The binder covers a patch of the Mut7-C RNAse domain-containing protein from Aeropyrum where helices, a short strand and loops bring aromatic and aliphatic side chains together with lysines and arginines. All structures and binding outcomes here are predictions from modelled complexes, not measurements.

The target sequence is: MGRRGDKEIGEARFIVDSMLGSLAKWLRLMGYDTLYSRTYSDWQILRIAKSSGRIIVTRDRWLHSKARKMGLKSIYIESLSTEERLAELSAKAGLDLRLEPERSRCPICNGVLEPVDKEAVRDRVPEATYRVVDKFYVCTRCGKVYWEGAHWRNMRKTLEEAIKLSRLRRS

The starting 73-residue minibinder is: MEEELADMTDEELREFFRRMLESQGFSEYIEDNEYDDELAELLVKYGVNPMALTLEDALDDFMEFVNELRRSR

Predicted structure:
């Protein structure tokens, strides 16, 4: 009886309105299957959410209200800063705030990332990068090459702050 | 190109990279940029991961890349 919508929050899938592109990229990097396009209209978002069971994430009050009246899952985001938005989303959806490159999705195209042998990407990255980076990942959809660098460490700090803020929201 | 980068000062490098990204339309928040394949390849060429979500993160990647160029000379 609980088959529909019983997916664990950690396996949740999203569709994000055009105003929240950065948040959509964060969701992908945290490993969540997330649809996003600057060109999606509200009606396209509703239609896709209805057919796919995806959770709508939006700052648009009309879209949120309409989705709820249609019996769709929807999260209304009120916060403006990245850390607060992540905390708000975590509190409202029970989302784990973690970055693990082995579980990340491509922030550009939503494809699954897979680890690759370092030698397979030798000619696709600069020698200086190749020399110091031990683990590379490739998007299985678009083929882009990724690795952990300074940006990843900075993102982890952002998530640590979001986790603190999330705990304050629950207390 | 890598030899030239390794010889530049940190201030020159940051200005060079910022100007290059701004000419490509890169903004402070990635949600306002639409990476195409050419931009993504350019970023990788400069040691920057296309996952970088902000200009500051991209600059940090770039500076790490150049520091490795300097070290390996």
């Amino acid at each position: 009886m609980g088959r529909r919508g019983d997916k664990e929050i950690g396996e949740a899938r999203f569709i994000v309105d055009s105003m929240l592109g950065s948040l959509a990229k964060w969701l992908r990097l945290m490993g969540y299957d997330t649809l996003y396009s600057r060109t999606y209209s509200d009606w396209q978002i509703l239609r896709i959410a209805k057919s796919s069971g995806r959770i709508i994430v939006t700052r648009d009050r009309w879209l949120h209200s309409k989705a709820r009246k249609m019996g769709l899952k929807s999260i209304y985001i009120e916060s403006l800063s990245t850390e607060e938005r992540l905390a708000e989303l975590s509190a409202k959806a029970g989302l784990d705030l973690r970055l693990e490159p082995e579980r990340s999705r491509c922030p550009i195209c939503n494809g699954v990332l897979e680890p690759v042998d370092k030698e397979a990407v030798r000619d696709r990255v600069p020698e200086a990068t190749y020399r110091v980076v031990d683990k590379f990942y490739v998007c299985t959809r678009c083929g882009k090459v990724y690795w952990e660098g300074a940006h990843w460490r900075n993102m982890r700090k952002t998530l640590e702050e979001a986790i603190k803020l999330s705990r304050l929201r629950r207390s | 190109m890598e030899e030239e980068l390794a010889d530049m000062t940190d201030e020159e490098l940051r200005e060079f990279f910022r100007r290059m990204l701004e000419s490509q339309g890169f903004s402070e928040y990635i949600e306002d940029n639409e990476y195409d394949d050419e931009l993504a390849e350019l970023l990788v060429k400069y040691g920057v991961n296309p996952m970088a979500l902000t200009l500051e993160d991209a600059l940090d990647d770039f500076m790490e890349f150049v520091n490795e160029l300097r070290r390996s000379r």

Each design makes one swap in the incumbent, the best binder so far.

## Design 1

Is glutamine in place of Asp32 an upgrade over the incumbent? No, it is predicted to be a sideways move. This loop aspartate only grazes target Arg38. Glutamine lies against that arginine and hydrogen-bonds to it, while its backbone bonds to target Tyr36. The added contacts bring no evident benefit, so Asp32 stays.

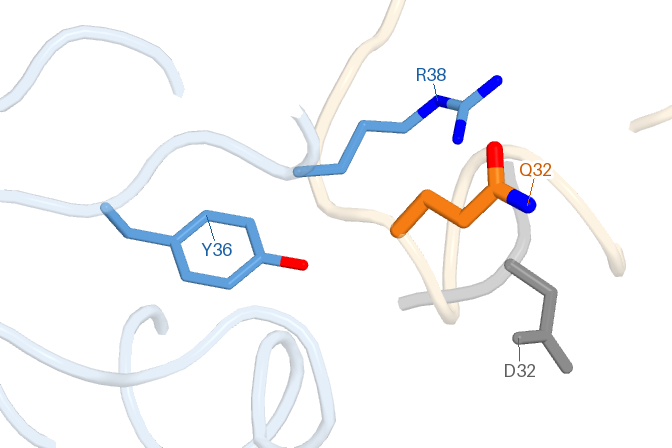
Glutamine in place of Asp32, with the old side chain gray, the new one orange, and target Tyr36 and Arg38 blue. These views use one predicted model apiece and draw its polar contacts as dashes; the description keeps to bonds found in a majority of the models.

## Design 2

How does serine in place of Met51 alter the interaction? The predicted interaction is enhanced. Methionine reaches from a loop to target Leu29, Pro107, Tyr146 and Trp152. Serine still touches Leu29 and Tyr146 and adds hydrogen bonds to target His151 and Trp152. Binder Ala52 and Asp61 gain contacts with target His151 and Gly149 respectively, although binder Glu64 loses its salt bridge to target Arg153. A smaller residue may let the loop sit closer. Ser51 is carried forward.

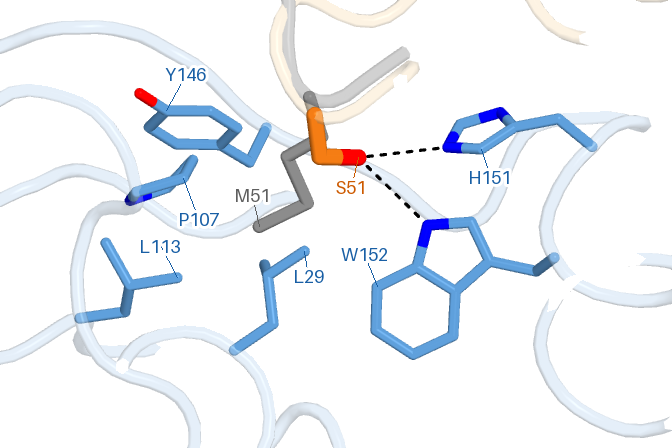
Serine in place of Met51, near target Leu29, Tyr146, His151 and Trp152.

## Design 3

Does glutamine in place of Leu53 make a weaker binder? Yes, it is predicted to be weaker. The loop leucine rests against target Lys25, Trp26 and Leu29. Glutamine trades Trp26 for target Met155, and binder Ser51 loses its bond to target Trp152. A polar amide probably suits this greasy patch poorly. Leu53 stays.

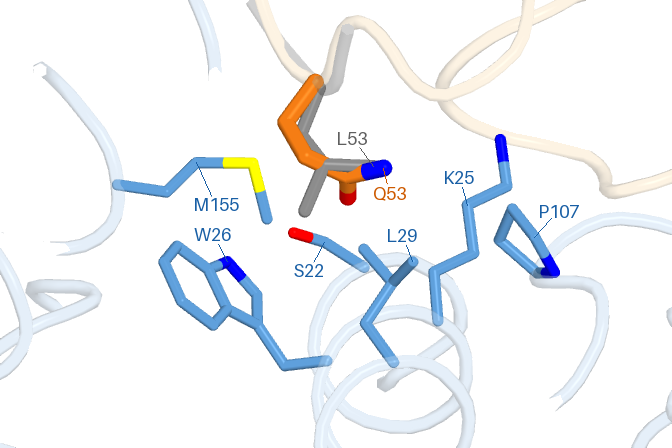
Glutamine in place of Leu53, near target Lys25, Trp26, Leu29 and Met155.

## Design 4

Can I order glycine in place of Ser51 without losing binding? Yes, predicted binding holds steady. Glycine gives up the hydrogen bonds to target His151 and Trp152 and only brushes the surrounding residues. This suggests that serine's advantage over methionine owes more to size than to its hydroxyl. The incumbent keeps Ser51.

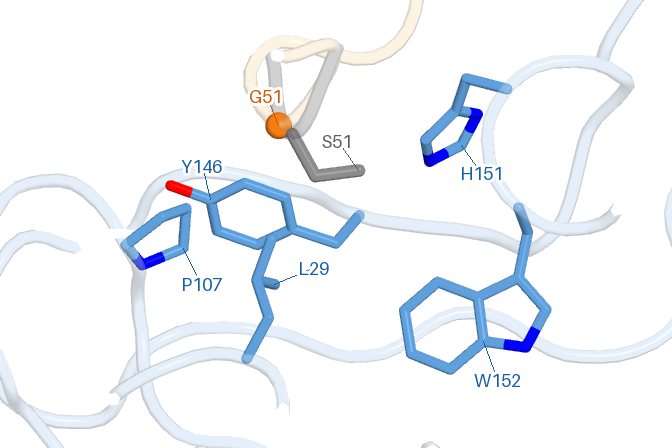
Glycine in place of Ser51, near target Leu29, Tyr146, His151 and Trp152.

## Design 5

Is histidine in place of Asp32 an upgrade? No, modelled binding is about the same. In the incumbent, the backbone here hydrogen-bonds to target Tyr36 and Arg38. With histidine only the Tyr36 bond remains, so the other seems dispensable. Asp32 stays.

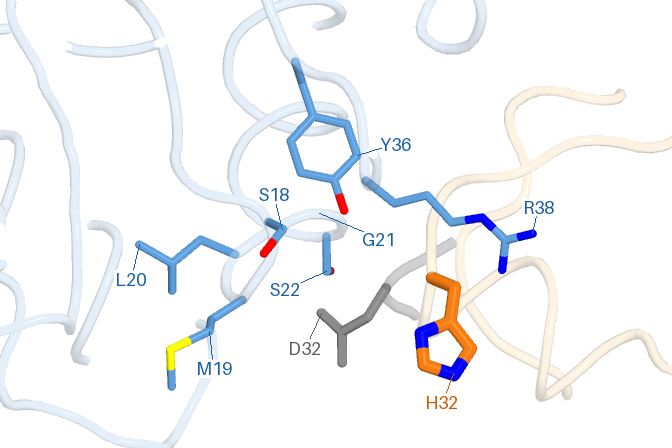
Histidine in place of Asp32, near target Tyr36 and Arg38.

## Design 6

What does isoleucine in place of Ser51 do to the interaction? The predicted interaction is greatly diminished. Isoleucine touches target Leu29, Pro107, Tyr146, His151 and Met155 but makes none of serine's hydrogen bonds. Binder Ala52 and Asp61 also lose the contacts that arrived with serine. Since glycine does without these too, branched bulk is the likelier problem. Ser51 stays.

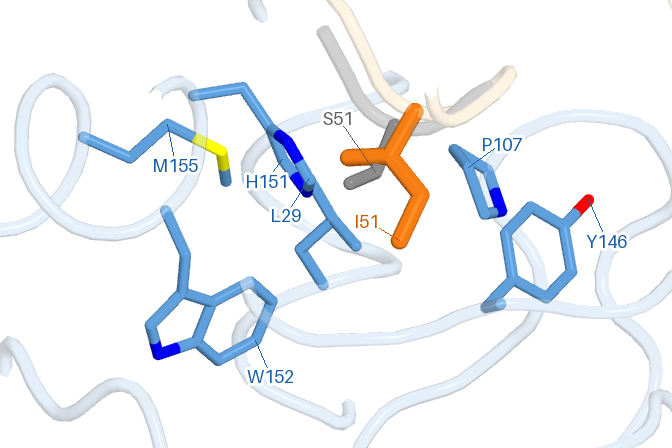
Isoleucine in place of Ser51, near target Leu29, Pro107, Tyr146, His151 and Met155.

## Design 7

Does aspartate in place of Asn49 weaken the binder? Yes, it is predicted to be far weaker. The loop asparagine hydrogen-bonds to the backbone of target Trp147 and leans on Trp147 and His151. The variant cannot be placed reliably, so its contacts are unknown. Aspartate has a similar shape, but it may fail because it brings a charge and cannot donate a hydrogen bond. The swap is dropped.

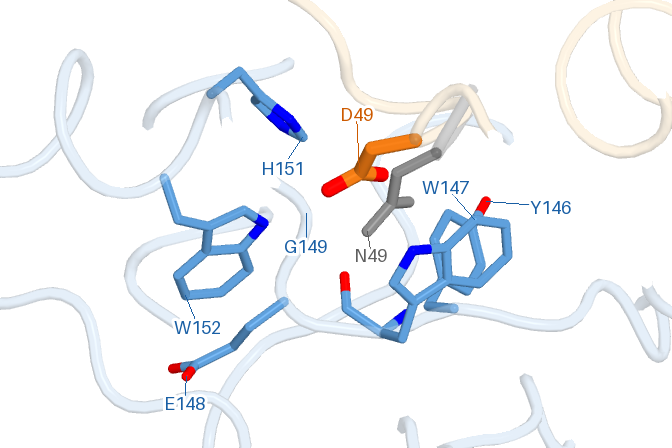
Aspartate in place of Asn49, laid onto the earlier design's pose near target Trp147 and His151.

## Design 8

Can I order phenylalanine in place of Asp61 without worry? No, binding is expected to drop sharply. From the binder's fifth helix, aspartate hydrogen-bonds to the backbone of target Ala150 and His151 and to the His151 side chain. These residues begin a helix, where free backbone NH groups generally welcome a carboxylate. Phenylalanine cannot accept such bonds, which may explain why no trustworthy complex emerges. Asp61 stays.

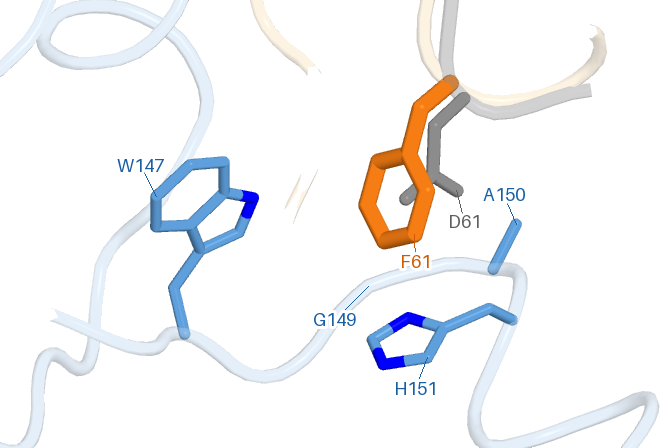
Phenylalanine in place of Asp61, near target Gly149, Ala150 and His151.

## Design 9

Is glutamate in place of Asn33 a step up? No, the prediction is a step sideways. This loop position keeps its backbone hydrogen bond to target Lys25, and glutamate adds a salt bridge to target Arg38. Competition from water may leave that pairing worth little. Asn33 stays.

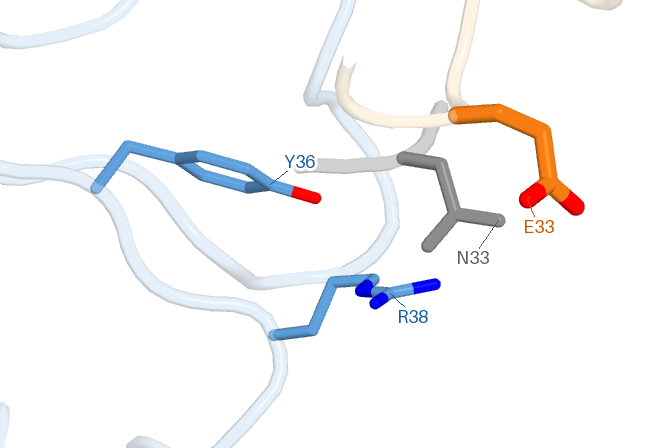
Glutamate in place of Asn33, near target Tyr36 and Arg38.

## Design 10

How does valine in place of Asp61 change the interaction? The computed interaction is much diminished, and the binder's position becomes uncertain. Valine is far smaller than phenylalanine but equally unable to make aspartate's bonds to target Ala150 and His151, so ring bulk alone seems an insufficient explanation. Asp61 stays.

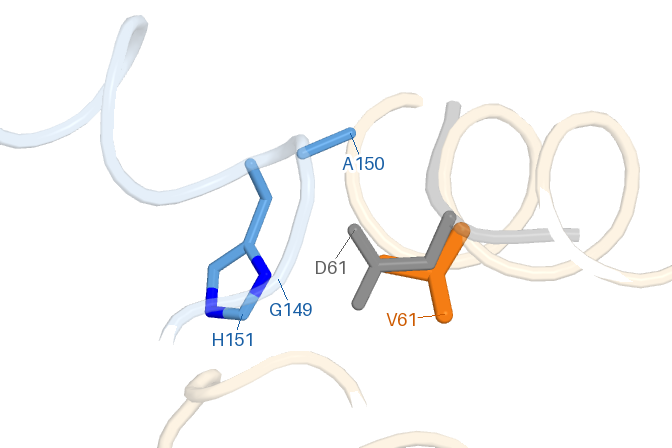
Valine in place of Asp61, laid onto the earlier design's pose near target Gly149, Ala150 and His151.

## Design 11

Does isoleucine in place of Glu31 make binding weaker? Yes, predicted binding is weaker. Glutamate, in the third helix, only skims target Gly21 and Ser22, whereas isoleucine's backbone hydrogen-bonds to target Lys25. These contacts do not explain the loss. Glu31 stays.

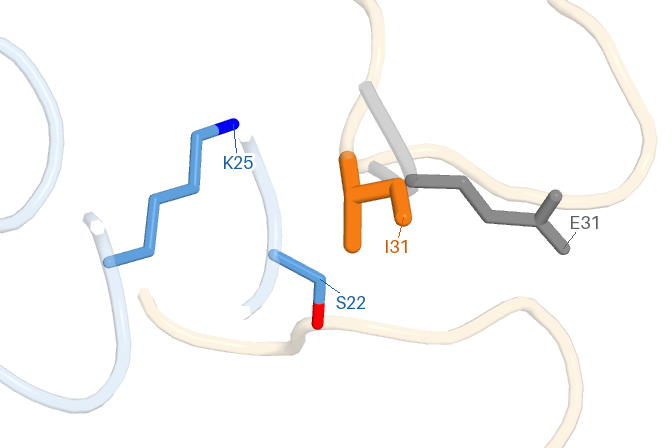
Isoleucine in place of Glu31, near target Ser22 and Lys25.

## Design 12

Is threonine in place of Asp61 safe to order? No, predicted binding falls steeply, and the model finds no dependable arrangement. Threonine can hydrogen-bond, but a neutral hydroxyl on a branched side chain apparently cannot replace the carboxylate at target Ala150 and His151. Asp61 stays.

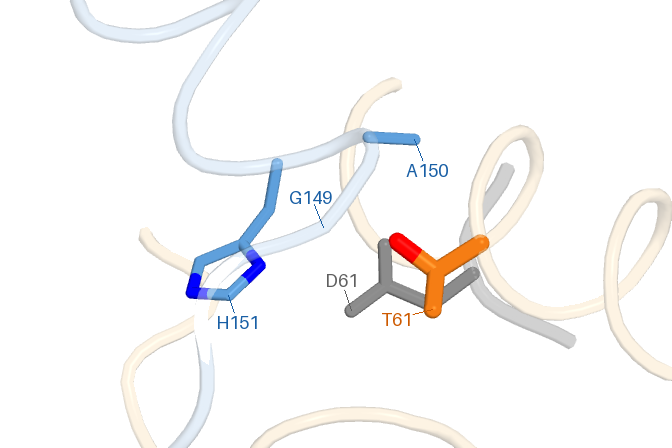
Threonine in place of Asp61, near target Gly149, Ala150 and His151.

## Design 13

Is glutamine in place of Asp61 an upgrade? No, it is a large predicted downgrade, with a complex too uncertain to read contacts from. Glutamine is polar but longer and uncharged, suggesting that the bonds to target Ala150 and His151 depend on aspartate's charge, its reach or both. Asp61 stays.

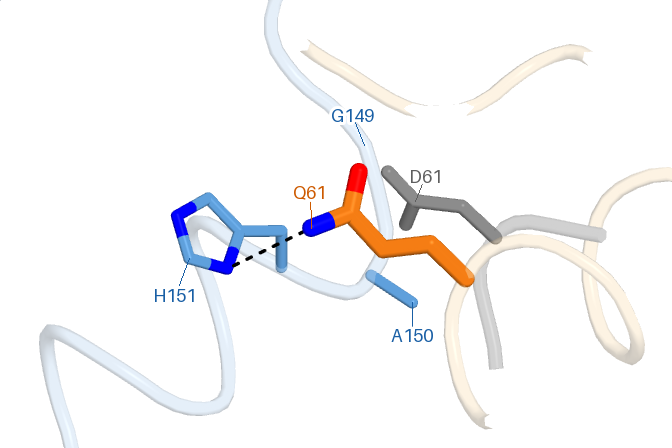
Glutamine in place of Asp61, near target Gly149, Ala150 and His151.

## Design 14

How does aspartate in place of Ser51 affect the interaction? The modelled interaction is severely diminished. Like serine, aspartate touches target Leu29 and Tyr146 and hydrogen-bonds to His151 and Trp152, and it also presses against target Pro107. Fitting a larger, charged group among mostly hydrophobic neighbors probably costs more than those bonds repay. Ser51 stays.

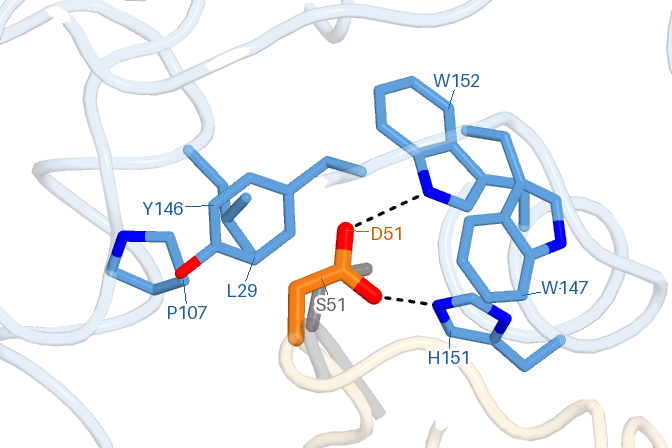
Aspartate in place of Ser51, near target Leu29, Pro107, Tyr146, His151 and Trp152.

## Design 15

Does serine in place of Asn49 make a weaker binder? No, it is predicted to be stronger. Serine keeps both the contact with target Trp147 and the hydrogen bond to its backbone, but no longer touches target His151. Binder Leu53 now reaches target Met155, while binder Ser51 loses its bond to target Trp152. A shorter neutral donor may help the loop settle. Ser49 is carried forward.

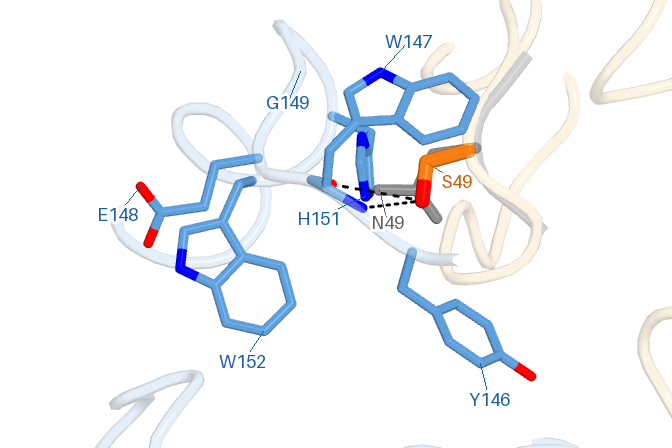
Serine in place of Asn49, near target Tyr146, Trp147 and His151.

## Design 16

Can I order glutamine in place of Ser49 without losing binding? No, binding is expected to drop. Glutamine keeps the bond to the backbone of target Trp147 and adds contacts with target Tyr146 and His151. However, binder Val44 parts from Trp147, and binder Leu53 from target Met155. The longer side chain may nudge the binder out of position. Ser49 stays.

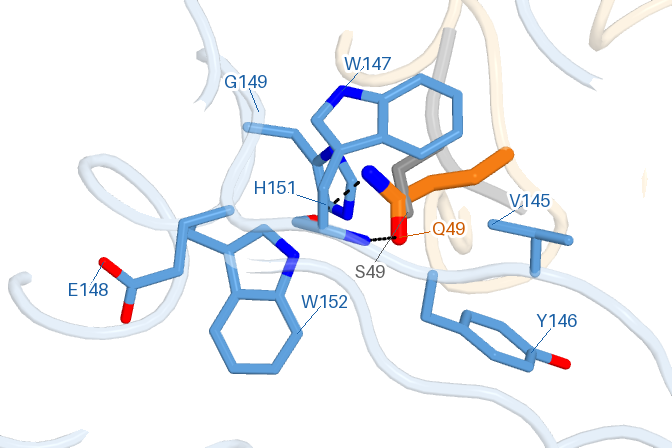
Glutamine in place of Ser49, near target Tyr146, Trp147 and His151.

## What the target wants

The best design has serine in place of both Asn49 and Met51, and is predicted to bind far better than the start, with a confidently modelled interface.

Its sequence is: MEEELADMTDEELREFFRRMLESQGFSEYIEDNEYDDELAELLVKYGVSPSALTLEDALDDFMEFVNELRRSR

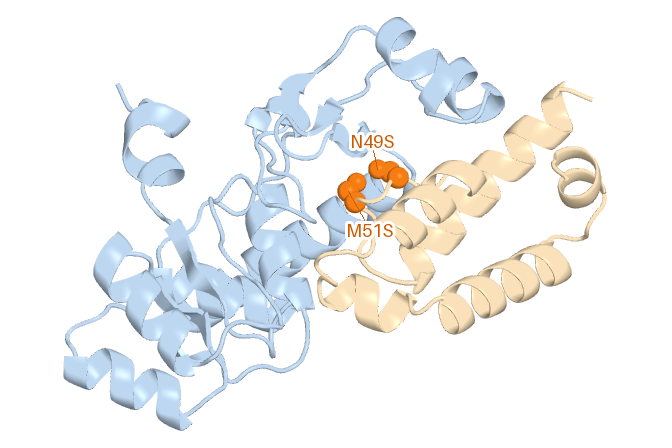
The whole final complex, with the target pale blue, the binder pale orange, and binder Ser49 and Ser51 as orange spheres.

The predictions favor a binder anchored around target Tyr146 to His151. Binder position 61 needs aspartate to meet the start of the target helix, as every replacement tried fares far worse. Position 49 does best with a short, neutral hydrogen-bond partner for the Trp147 backbone, position 51 with serine or glycine, and position 53 with hydrophobic leucine against target Trp26 and Leu29.

Around this core, binder Val44 and Phe65 supply hydrophobic contact, and binder Asp37 and Glu68 form salt bridges to target Lys144 and Arg131 respectively, though no swap tests them. Binder positions 32 and 33 tolerate the swaps tried without benefit, while position 31 prefers glutamate to isoleucine.

The predictions argue against bulk or negative charge at 49 and 51, a polar amide at 53, and loss of the carboxylate at 61. In the central loop, they favor small side chains that fit over larger ones that touch more of the target.